# Designing a minibinder for a Phyllobacterium LexA repressor DNA-binding domain-containing protein

Target sequence: MFENDEIEERAKRLIAASPALAREIVRQYDPKPKRLTERQQQALDLLKAYQDEQNGDPLTYKEAAEALGCSSTAAFYMLHRLQARGHVEIEPHQRRSIILKAA

Starting binder sequence: SKEFVRRIKEVAKRGLKIIKRIAKELGMEKDAEDFEEALNDLLLDVDEIAEEEGEMSEESKAEIVADLEFMFRHQLKMFADFAASQ

Modelled complex:
């Protein structure tokens, strides 16, 4: 009986022998979201609270503007800043395009 | 960081004048007002970053420049698309 443990142990030894490679693999497969300003964090919190009250579905831009208490234009640009920092994903060409990432 | 923030606000102010001029030409003055609101919100983020970091990191500066560049590029593209549709 052959175990996947031997393959995994070989991979562990390869990673241990090349710290630069290990850091690059982690960076590619589990990137951490960037820090937010207090204003950006407050915006994200408002969006999440709105989503929780409304079924948990992805938001529309109109709903995001309502949650943030601002124009749709201002919401759009705030959402882009949150997306650039890894906290939001915006699906192009979808009515419900705004996906709030967990943690 | 004080000089960087000052220059960012100067570029934003000059760009906003261009946005307002184009908007007036296209009859899209409301869109320019909405853009100004969004731009001012970004500048509040810039102030917050500068206050928090003191000596602003090169990464933070690059993020601010990218945020500002996207706003102007996207708004100008929307204006250009509207003009082409006339």
């Amino acid at each position: 009986m052959f175990e996947n443990d031997e393959i995994e142990e070989r991979a562990k030894r390869l990673i241990a022998a090349s710290p630069a490679l290990a850091r690059e693999i982690v960076r590619q497969y589990d990137p951490k979201p960037k820090r937010l300003t207090e204003r950006q964090q407050q915006a994200l919190d408002l969006l999440k609270a709105y989503q929780d009250e409304q079924n948990g579905d992805p938001l529309t831009y109109k709903e995001a503007a309502e949650a943030l208490g601002c124009s749709s234009t201002a919401a759009f640009y705030m959402l882009h800043r949150l997306q650039a920092r890894g906290h939001v994903e915006i699906e192009p060409h979808q009515r419900r395009s705004i996906i709030l990432k967990a943690a | 960081s004080k000089e960087f923030v000052r220059r960012i606000k100067e570029v934003a102010k000059r760009g906003l004048k261009i946005i307002k001029r184009i908007a007036k030409e296209l009859g899209m003055e409301k869109d320019a007002e909405d853009f100004e609101e969004a731009l001012n919100d970004l500048l509040l983020d810039v102030d917050e970053i500068a206050e928090e970091e003191g000596e602003m990191s090169e990464e933070s500066k690059a993020e601010i420049v990218a945020d500002l560049e996207f706003m102007f590029r996207h708004q100008l593209k929307m204006f250009a698309d509207f003009a082409a549709s006339q």

All structures and binding effects here are predicted by computation, not measured in a laboratory.

## Around target Tyr77 and Arg81

The first candidate changes binder methionine 71 to isoleucine and glutamine 75 to methionine, both hydrogen-bond partners of target Tyr77, Met71 through its backbone. It is expected to be a much weaker binder than the starting design, which remains the template for further edits. Ile71 still lies against the ring, but both hydrogen bonds vanish and binder Phe35 loses contact, suggesting that the tyrosine needs more than hydrophobic neighbours.

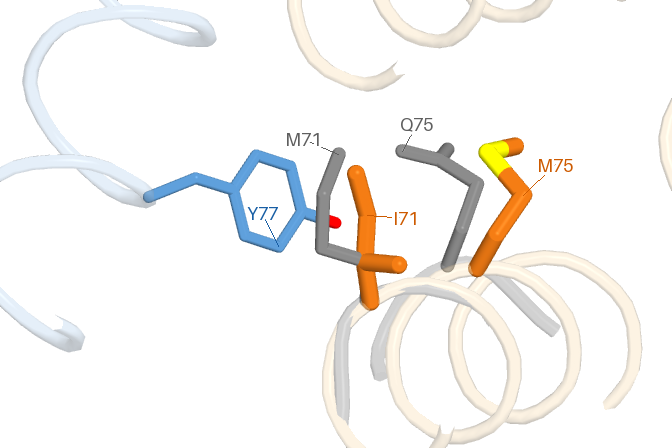
Methionine 71 to isoleucine and glutamine 75 to methionine beside target Tyr77, with old side chains gray, new ones orange and target residues blue. Throughout, dashed lines are the polar contacts of just the one model drawn; some don't hold up in repeat predictions, and the text doesn't count them.

Next come aspartate 34 to threonine, leucine 42 to glutamine, aspartate 45 to glutamine and methionine 71 to tryptophan. Asp34, Leu42 and Met71 touch target Thr73, Arg81 and Tyr77 respectively, while Asp45 hydrogen-bonds to target Thr37 and Gln40 and forms salt bridges with Arg39 and Arg81. Predicted binding is far weaker. No reliable bound arrangement emerges, with the lost charge at 45 one plausible cause.

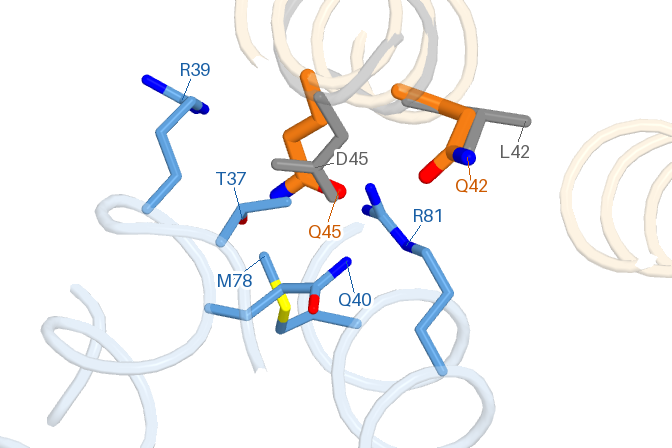
Aspartate 45 to glutamine and leucine 42 to glutamine, overlaid on the template's pose near target Thr37, Arg39, Gln40 and Arg81.

Glutamate 48 to alanine replaces a residue bonded to the backbone of target Glu38 and Arg39, and phenylalanine 70 to histidine replaces a ring resting on target Phe76, Tyr77 and His80. The pair is expected to hurt. Ala48 makes no lasting contact, while His70 keeps the same neighbours but may be too polar for them.

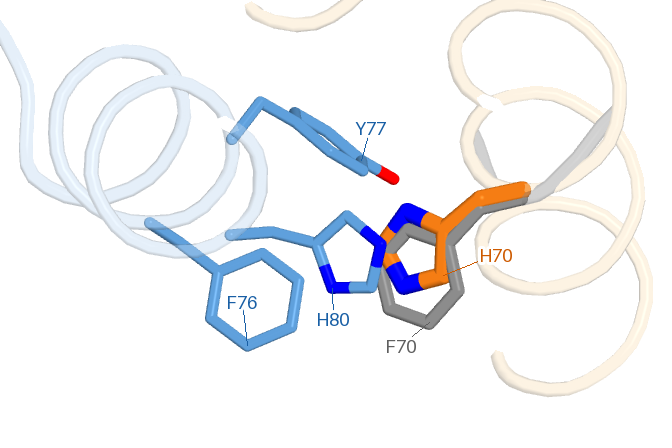
Phenylalanine 70 to histidine beside target Phe76, Tyr77 and His80.

Another candidate combines leucine 42 to alanine, aspartate 45 to proline and glutamate 48 to alanine, all on the stretch of helix 2 facing target Thr37 to Gln40 and Arg81. The predicted effect is strongly negative. The binder's placement becomes uncertain, probably because acidic anchors disappear and proline disrupts the helix.

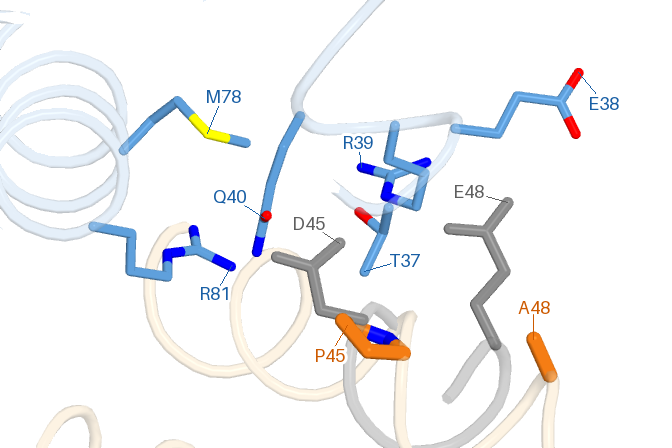
Aspartate 45 to proline and glutamate 48 to alanine, overlaid on the template's pose near target Thr37 to Gln40 and Arg81.

Alanine 38 to asparagine enlarges a residue against target Ala74 and Tyr77, while glutamate 63 to aspartate shortens the salt-bridge partner of target Lys34. Together they are predicted to diminish binding. Both keep their partners, but the binder shifts and its Asp34 and Phe35 lose contact, as though asparagine crowds the helices apart.

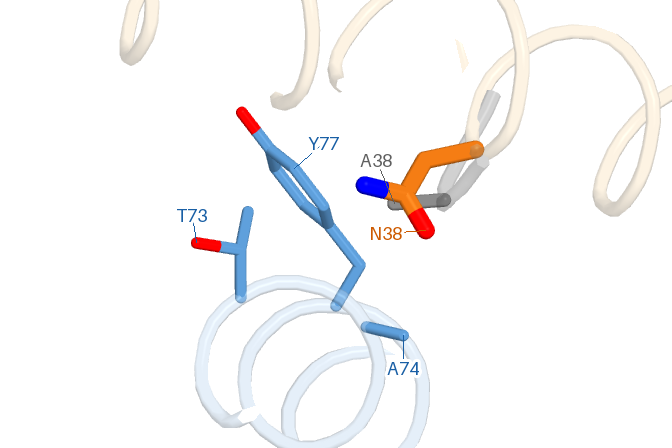
Alanine 38 to asparagine near target Thr73, Ala74 and Tyr77.

The next edits are aspartate 34 to arginine, glutamate 37 to aspartate, aspartate 41 to methionine and aspartate 67 to glutamate. The old residues meet, in order, target Thr73, Ser71 and Ala74, Arg39 and Arg81, and Arg81 and Arg85. A much weaker binder is expected. No dependable pose is found, and the loss of net negative charge may suit this arginine-rich surface poorly.

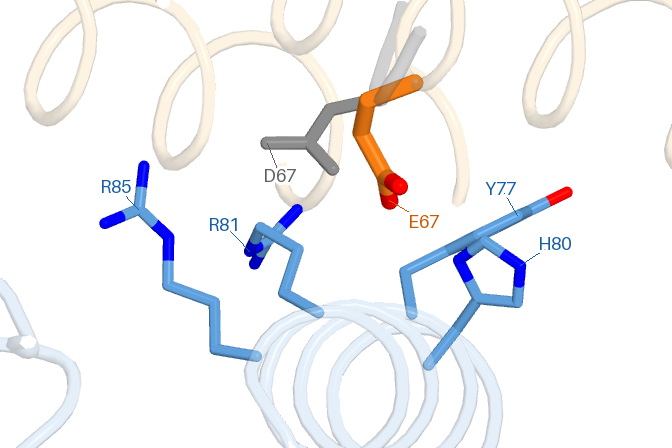
Aspartate 67 to glutamate near target Tyr77, His80, Arg81 and Arg85.

Aspartate 34 to methionine, glutamate 48 to aspartate and phenylalanine 70 to tyrosine alter the contacts with target Thr73, the Glu38–Arg39 backbone and the aromatic patch around Phe76. They are expected to hurt considerably. Met34 and Tyr70 keep their neighbours, but Asp48 only brushes against target Arg39 and seems too short for the backbone hydrogen bonds.

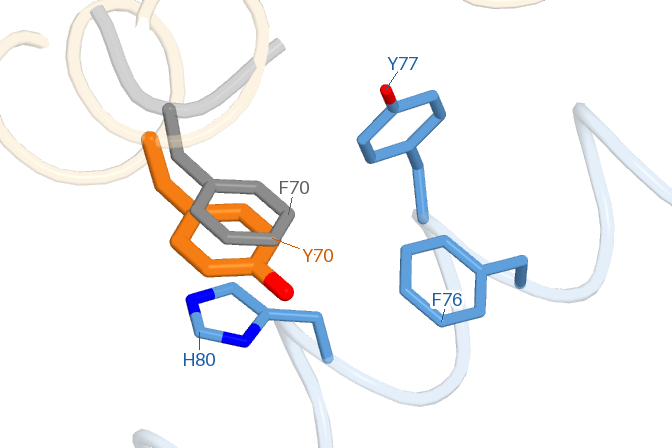
Phenylalanine 70 to tyrosine beside target Phe76, Tyr77 and His80.

## The binder's scaffold and central face

Isoleucine 18 to threonine in helix 1 and glutamate 69 to serine in helix 3 involve residues with no consistent target contact. Predicted binding is stronger, and this candidate becomes the template. The new residues also stay clear of the target, so contacts do not explain the gain.

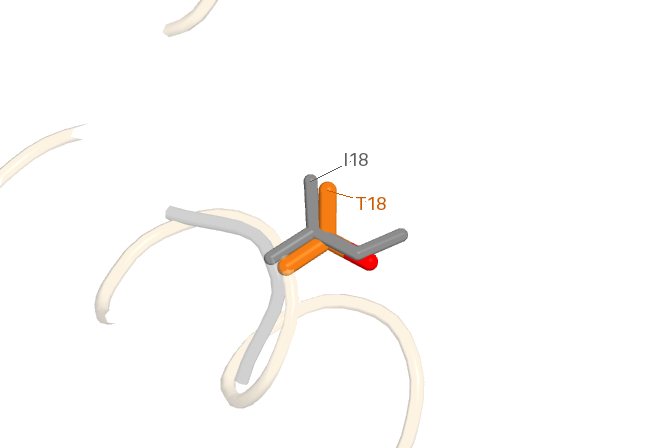
Isoleucine 18 to threonine, with no target residue near enough to show.

The following candidate changes leucine 42 to isoleucine, leucine 44 to tyrosine, glutamate 63 to serine and methionine 71 to phenylalanine, which touch target Arg81, Arg39, Lys34 and Tyr77 respectively. This is predicted to diminish binding sharply. The hydrophobic contacts persist, and binder Phe71 and Asp67 gain interactions with Arg81. However, the Lys34 salt bridge goes, as do those from binder Asp41 to Arg81 and Asp45 to Arg39, which probably outweighs the additions.

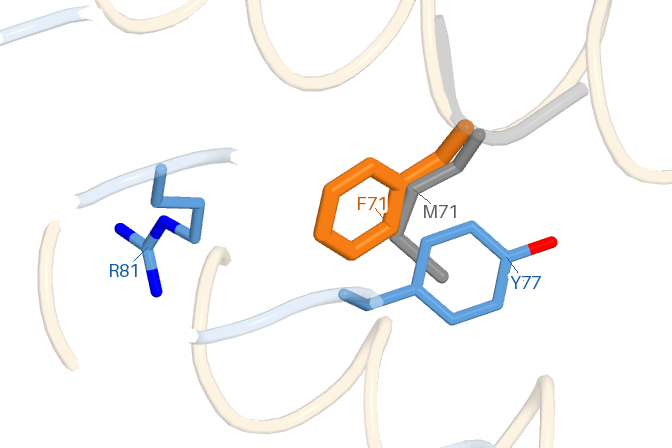
Methionine 71 to phenylalanine near target Tyr77 and Arg81.

Phenylalanine 35 to leucine, alanine 38 to threonine and phenylalanine 70 to leucine all alter neighbours of target Tyr77. The predicted effect is heavily negative. Thr38 loses target Ala74, Leu70 retains only target His80, and binder Gln75 drops its hydrogen bond. New salt bridges elsewhere apparently cannot replace a close fit around the tyrosine.

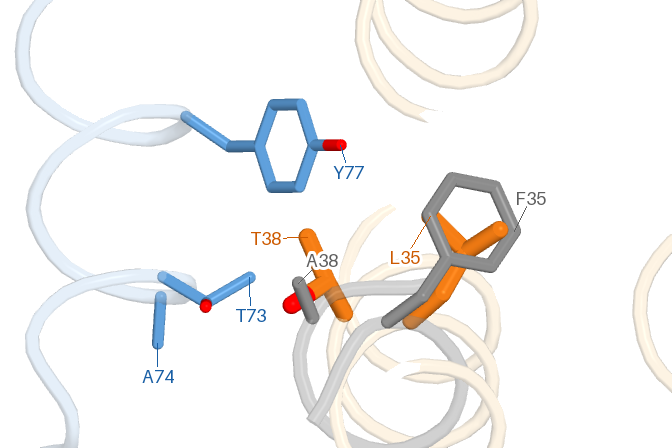
Alanine 38 to threonine and phenylalanine 35 to leucine near target Thr73, Ala74 and Tyr77.

## The target's Lys34–Thr37 loop and neighbouring helices

One candidate joins aspartate 41 to asparagine, glutamate 52 to tryptophan and glutamate 63 to aspartate. Asp41 pairs with target Arg39 and Arg81, Glu52 grazes target Arg35, and Glu63 pairs with target Lys34. It is expected to be a stronger binder and becomes the template. Trp52 lies across target Arg35, Leu36 and Thr37, and binder Glu59 joins Asp63 at Lys34. Covering the loop with a broad ring plausibly outweighs the salt bridges lost at 41 and between binder Asp45 and Arg39.

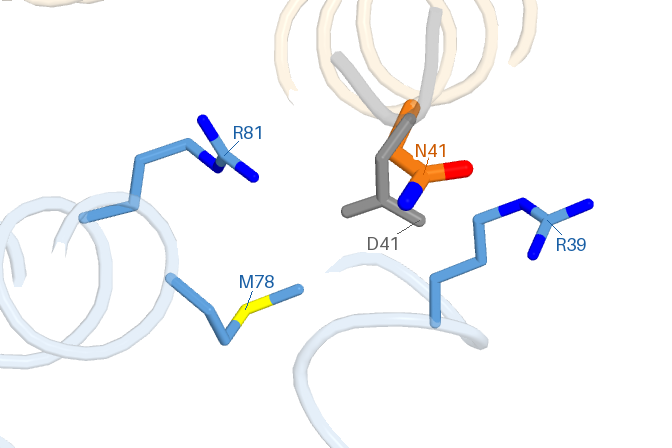
Aspartate 41 to asparagine near target Arg39, Met78 and Arg81.

Helix 2 then receives glutamate 37 to aspartate, alanine 38 to asparagine, leucine 42 to histidine and aspartate 45 to glutamate. The old residues respectively skim target Ser71, meet Ala74 and Tyr77, rest on Arg81, and bond to Thr37, Gln40 and Arg81. Predicted binding is much weaker. Glu45 keeps its salt bridge but loses the Thr37 hydrogen bond, and Asp37 and His42 contribute little. Binder Asp34 and Phe35 again detach with asparagine at 38, supporting the idea of crowding.

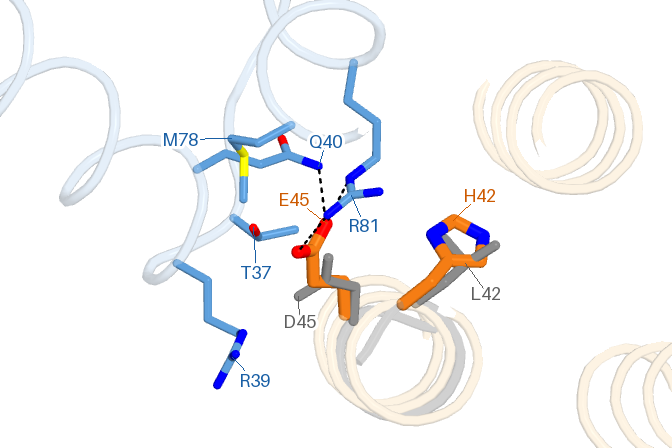
Aspartate 45 to glutamate and leucine 42 to histidine near target Thr37, Arg39, Gln40 and Arg81, with the old binder overlaid on the new pose.

Alanine 38 to glycine, asparagine 41 to leucine and tryptophan 52 to glutamate affect, in turn, the contact with target Ala74 and Tyr77, a faint one with the arginines, and the cover over the loop. These edits are expected to hurt. Gly38 and Leu41 make only marginal contact and Glu52 nothing lasting. Binder Asp45 and Glu48 also stop resting on target Thr37, so the tryptophan may steady that whole region.

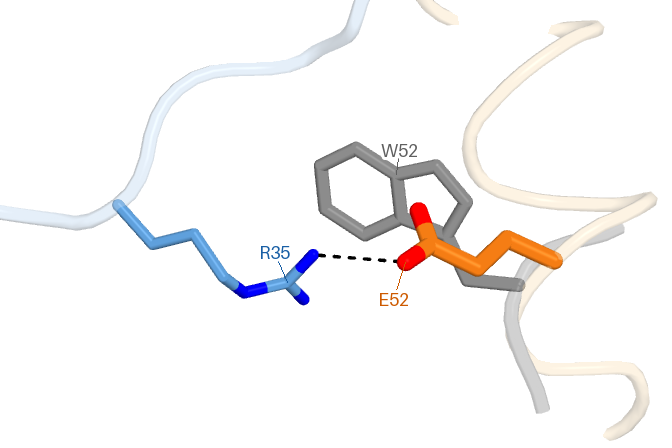
Tryptophan 52 to glutamate near target Arg35, with the old binder overlaid on the new pose.

Leucine 42 to phenylalanine, against target Arg81, comes with valine 11 to alanine, glutamate 58 to alanine and phenylalanine 72 to leucine, all off the contact surface. The set is predicted to boost binding and is carried forward as the template. Only Phe42 touches the target, still at Arg81. A flat hydrophobic ring can suit arginine, although the other edits could contribute through the binder's fold.

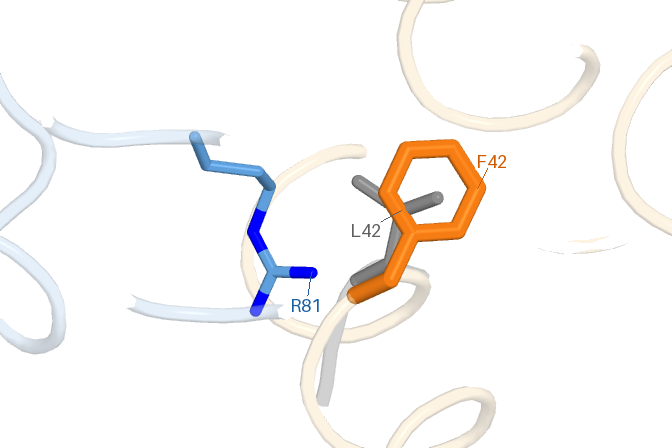
Leucine 42 to phenylalanine beside target Arg81.

Aspartate 34 to glycine removes a side chain resting on target Ser71 and Thr73, and tryptophan 52 to glutamate replaces the ring on the loop. The predicted effect is negative. Gly34 hardly reaches the target, and although Glu52 forms a salt bridge with target Arg35, that seems not to offset the surface lost at both sites.

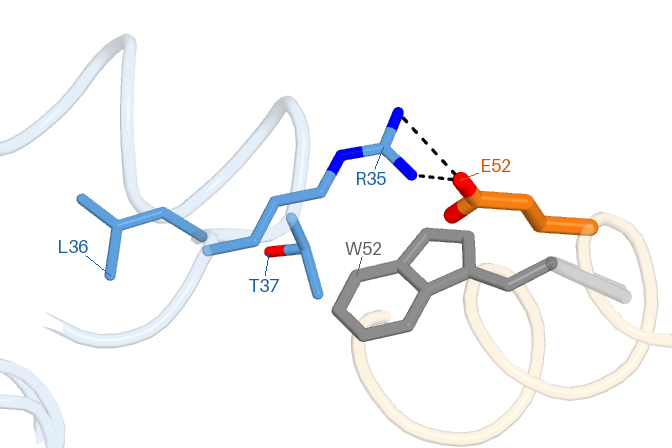
Tryptophan 52 to glutamate beside target Arg35, Leu36 and Thr37.

The next candidate carries glutamate 37 to phenylalanine, tryptophan 52 to serine, phenylalanine 70 to glycine and histidine 74 to phenylalanine. Glu37 hydrogen-bonds to target Ser71, Trp52 covers the loop, and Phe70 and His74 meet target Phe76 and Tyr77. It is expected to be a far weaker binder. Phe74 keeps its neighbours, but Phe37 touches only target Ala74, and Ser52 and Gly70 fall out of contact. Removing both large rings is the likely cost.

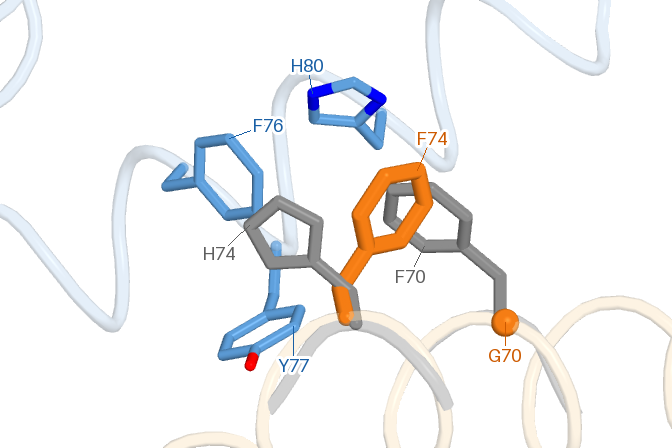
Histidine 74 to phenylalanine and phenylalanine 70 to glycine near target Phe76, Tyr77 and His80, with the old binder overlaid on the new pose.

Asparagine 41 to leucine, tryptophan 52 to glutamate and aspartate 63 to glutamate change residues facing the target's arginines, loop and Lys34 respectively. Predicted binding is weaker. Leu41 stays marginal and Glu63 preserves the salt bridge, while Glu52 scarcely reaches target Arg35 and binder Asp45 and Glu48 loosen at Thr37. This again points to the missing tryptophan.

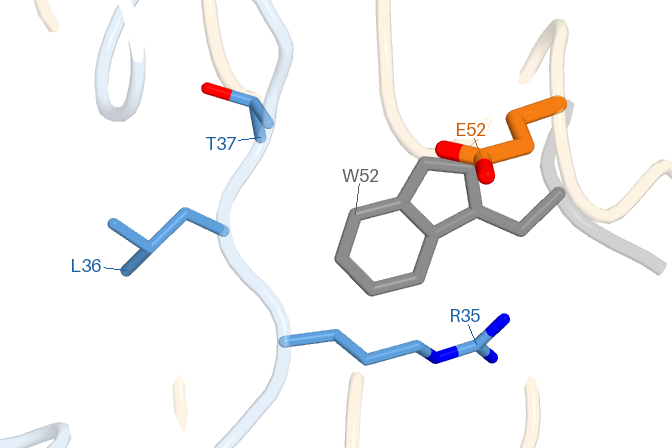
Tryptophan 52 to glutamate next to target Arg35, Leu36 and Thr37.

Aspartate 34 to glutamine, aspartate 45 to asparagine and tryptophan 52 to glutamate replace contacts with target Ser71 and Thr73, with Thr37, Gln40 and Arg81, and with the loop. They are predicted to diminish binding greatly. Gln34 gains a hydrogen bond to Thr73, but Asn45 loses Gln40 and the Arg81 salt bridge, and Glu52 approaches the like charge of target Glu38. Neutralising position 45 probably compounds the loss of the ring.

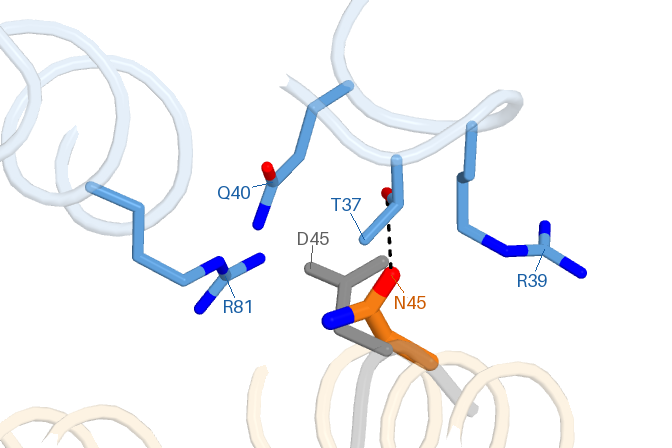
Aspartate 45 to asparagine near target Thr37, Arg39, Gln40 and Arg81.

Alanine 38 to leucine adds bulk against target Ala74 and Tyr77, while phenylalanine 70 to alanine removes it from target Phe76, Tyr77 and His80. The pair is expected to hurt substantially. Ala70 loses the aromatic patch, and Leu38 keeps its partners but may act as a wedge, since binder Asp34 detaches.

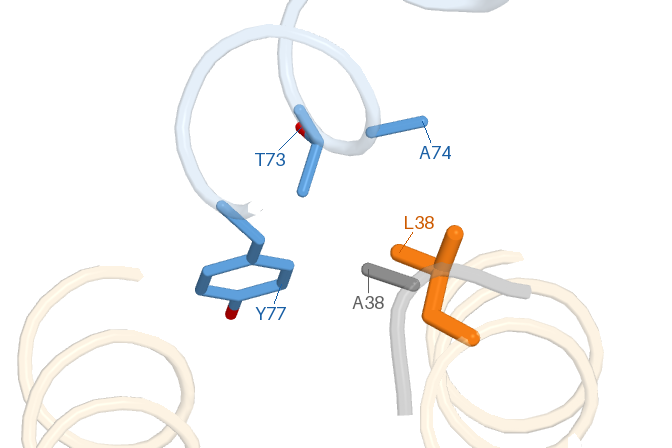
Alanine 38 to leucine near target Thr73, Ala74 and Tyr77.

## What the target wants

The best design is the template that introduced Phe42, and its predicted binding is much stronger than the starting design's. It carries the new residues Ala11, Thr18, Asn41, Phe42, Trp52, Ala58, Asp63, Ser69 and Leu72, and its modelled interface is confidently placed.

Final binder sequence: SKEFVRRIKEAAKRGLKTIKRIAKELGMEKDAEDFEEALNNFLLDVDEIAEWEGEMSAESKADIVADLSFMLRHQLKMFADFAASQ

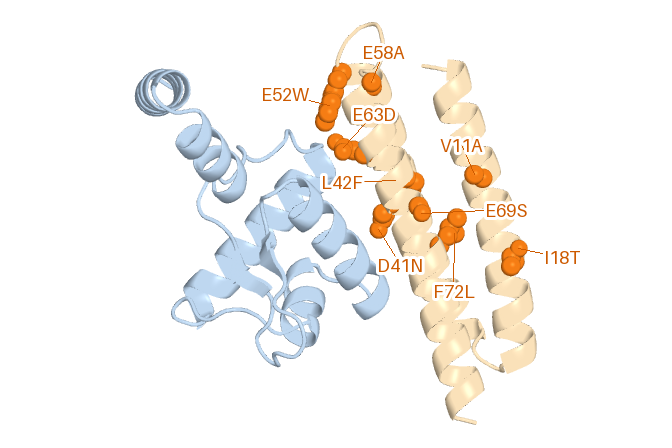
The final complex, with the target pale blue, the binder pale orange and side chains that differ from the start as orange spheres.

Every candidate combines edits, so preferences at single positions are inferences. Around target Phe76, Tyr77 and His80, the predictions favor binder Phe70, supported by Phe35, Met71, His74 and a hydrogen-bonding Gln75. Alanine appears to be the right size at binder position 38. They also favor broad rings at binder Trp52, over target Arg35 to Thr37, and Phe42, against target Arg81.

Among the binder's polar residues, the predictions favor Asp45 for target Thr37, Gln40 and Arg81, and Glu48 for its reach to the Glu38 backbone. Acids at binder 59 and 63 suit target Lys34, Asp67 suits target Arg85, and Asp34 and Glu37 meet the region around target Ser71. The charge at binder 41 appears dispensable.

The predictions argue against extra bulk or glycine at binder 38, shrinking or adding polarity to the rings at 52 and 70, neutralising or lengthening Asp45, and shortening Glu48.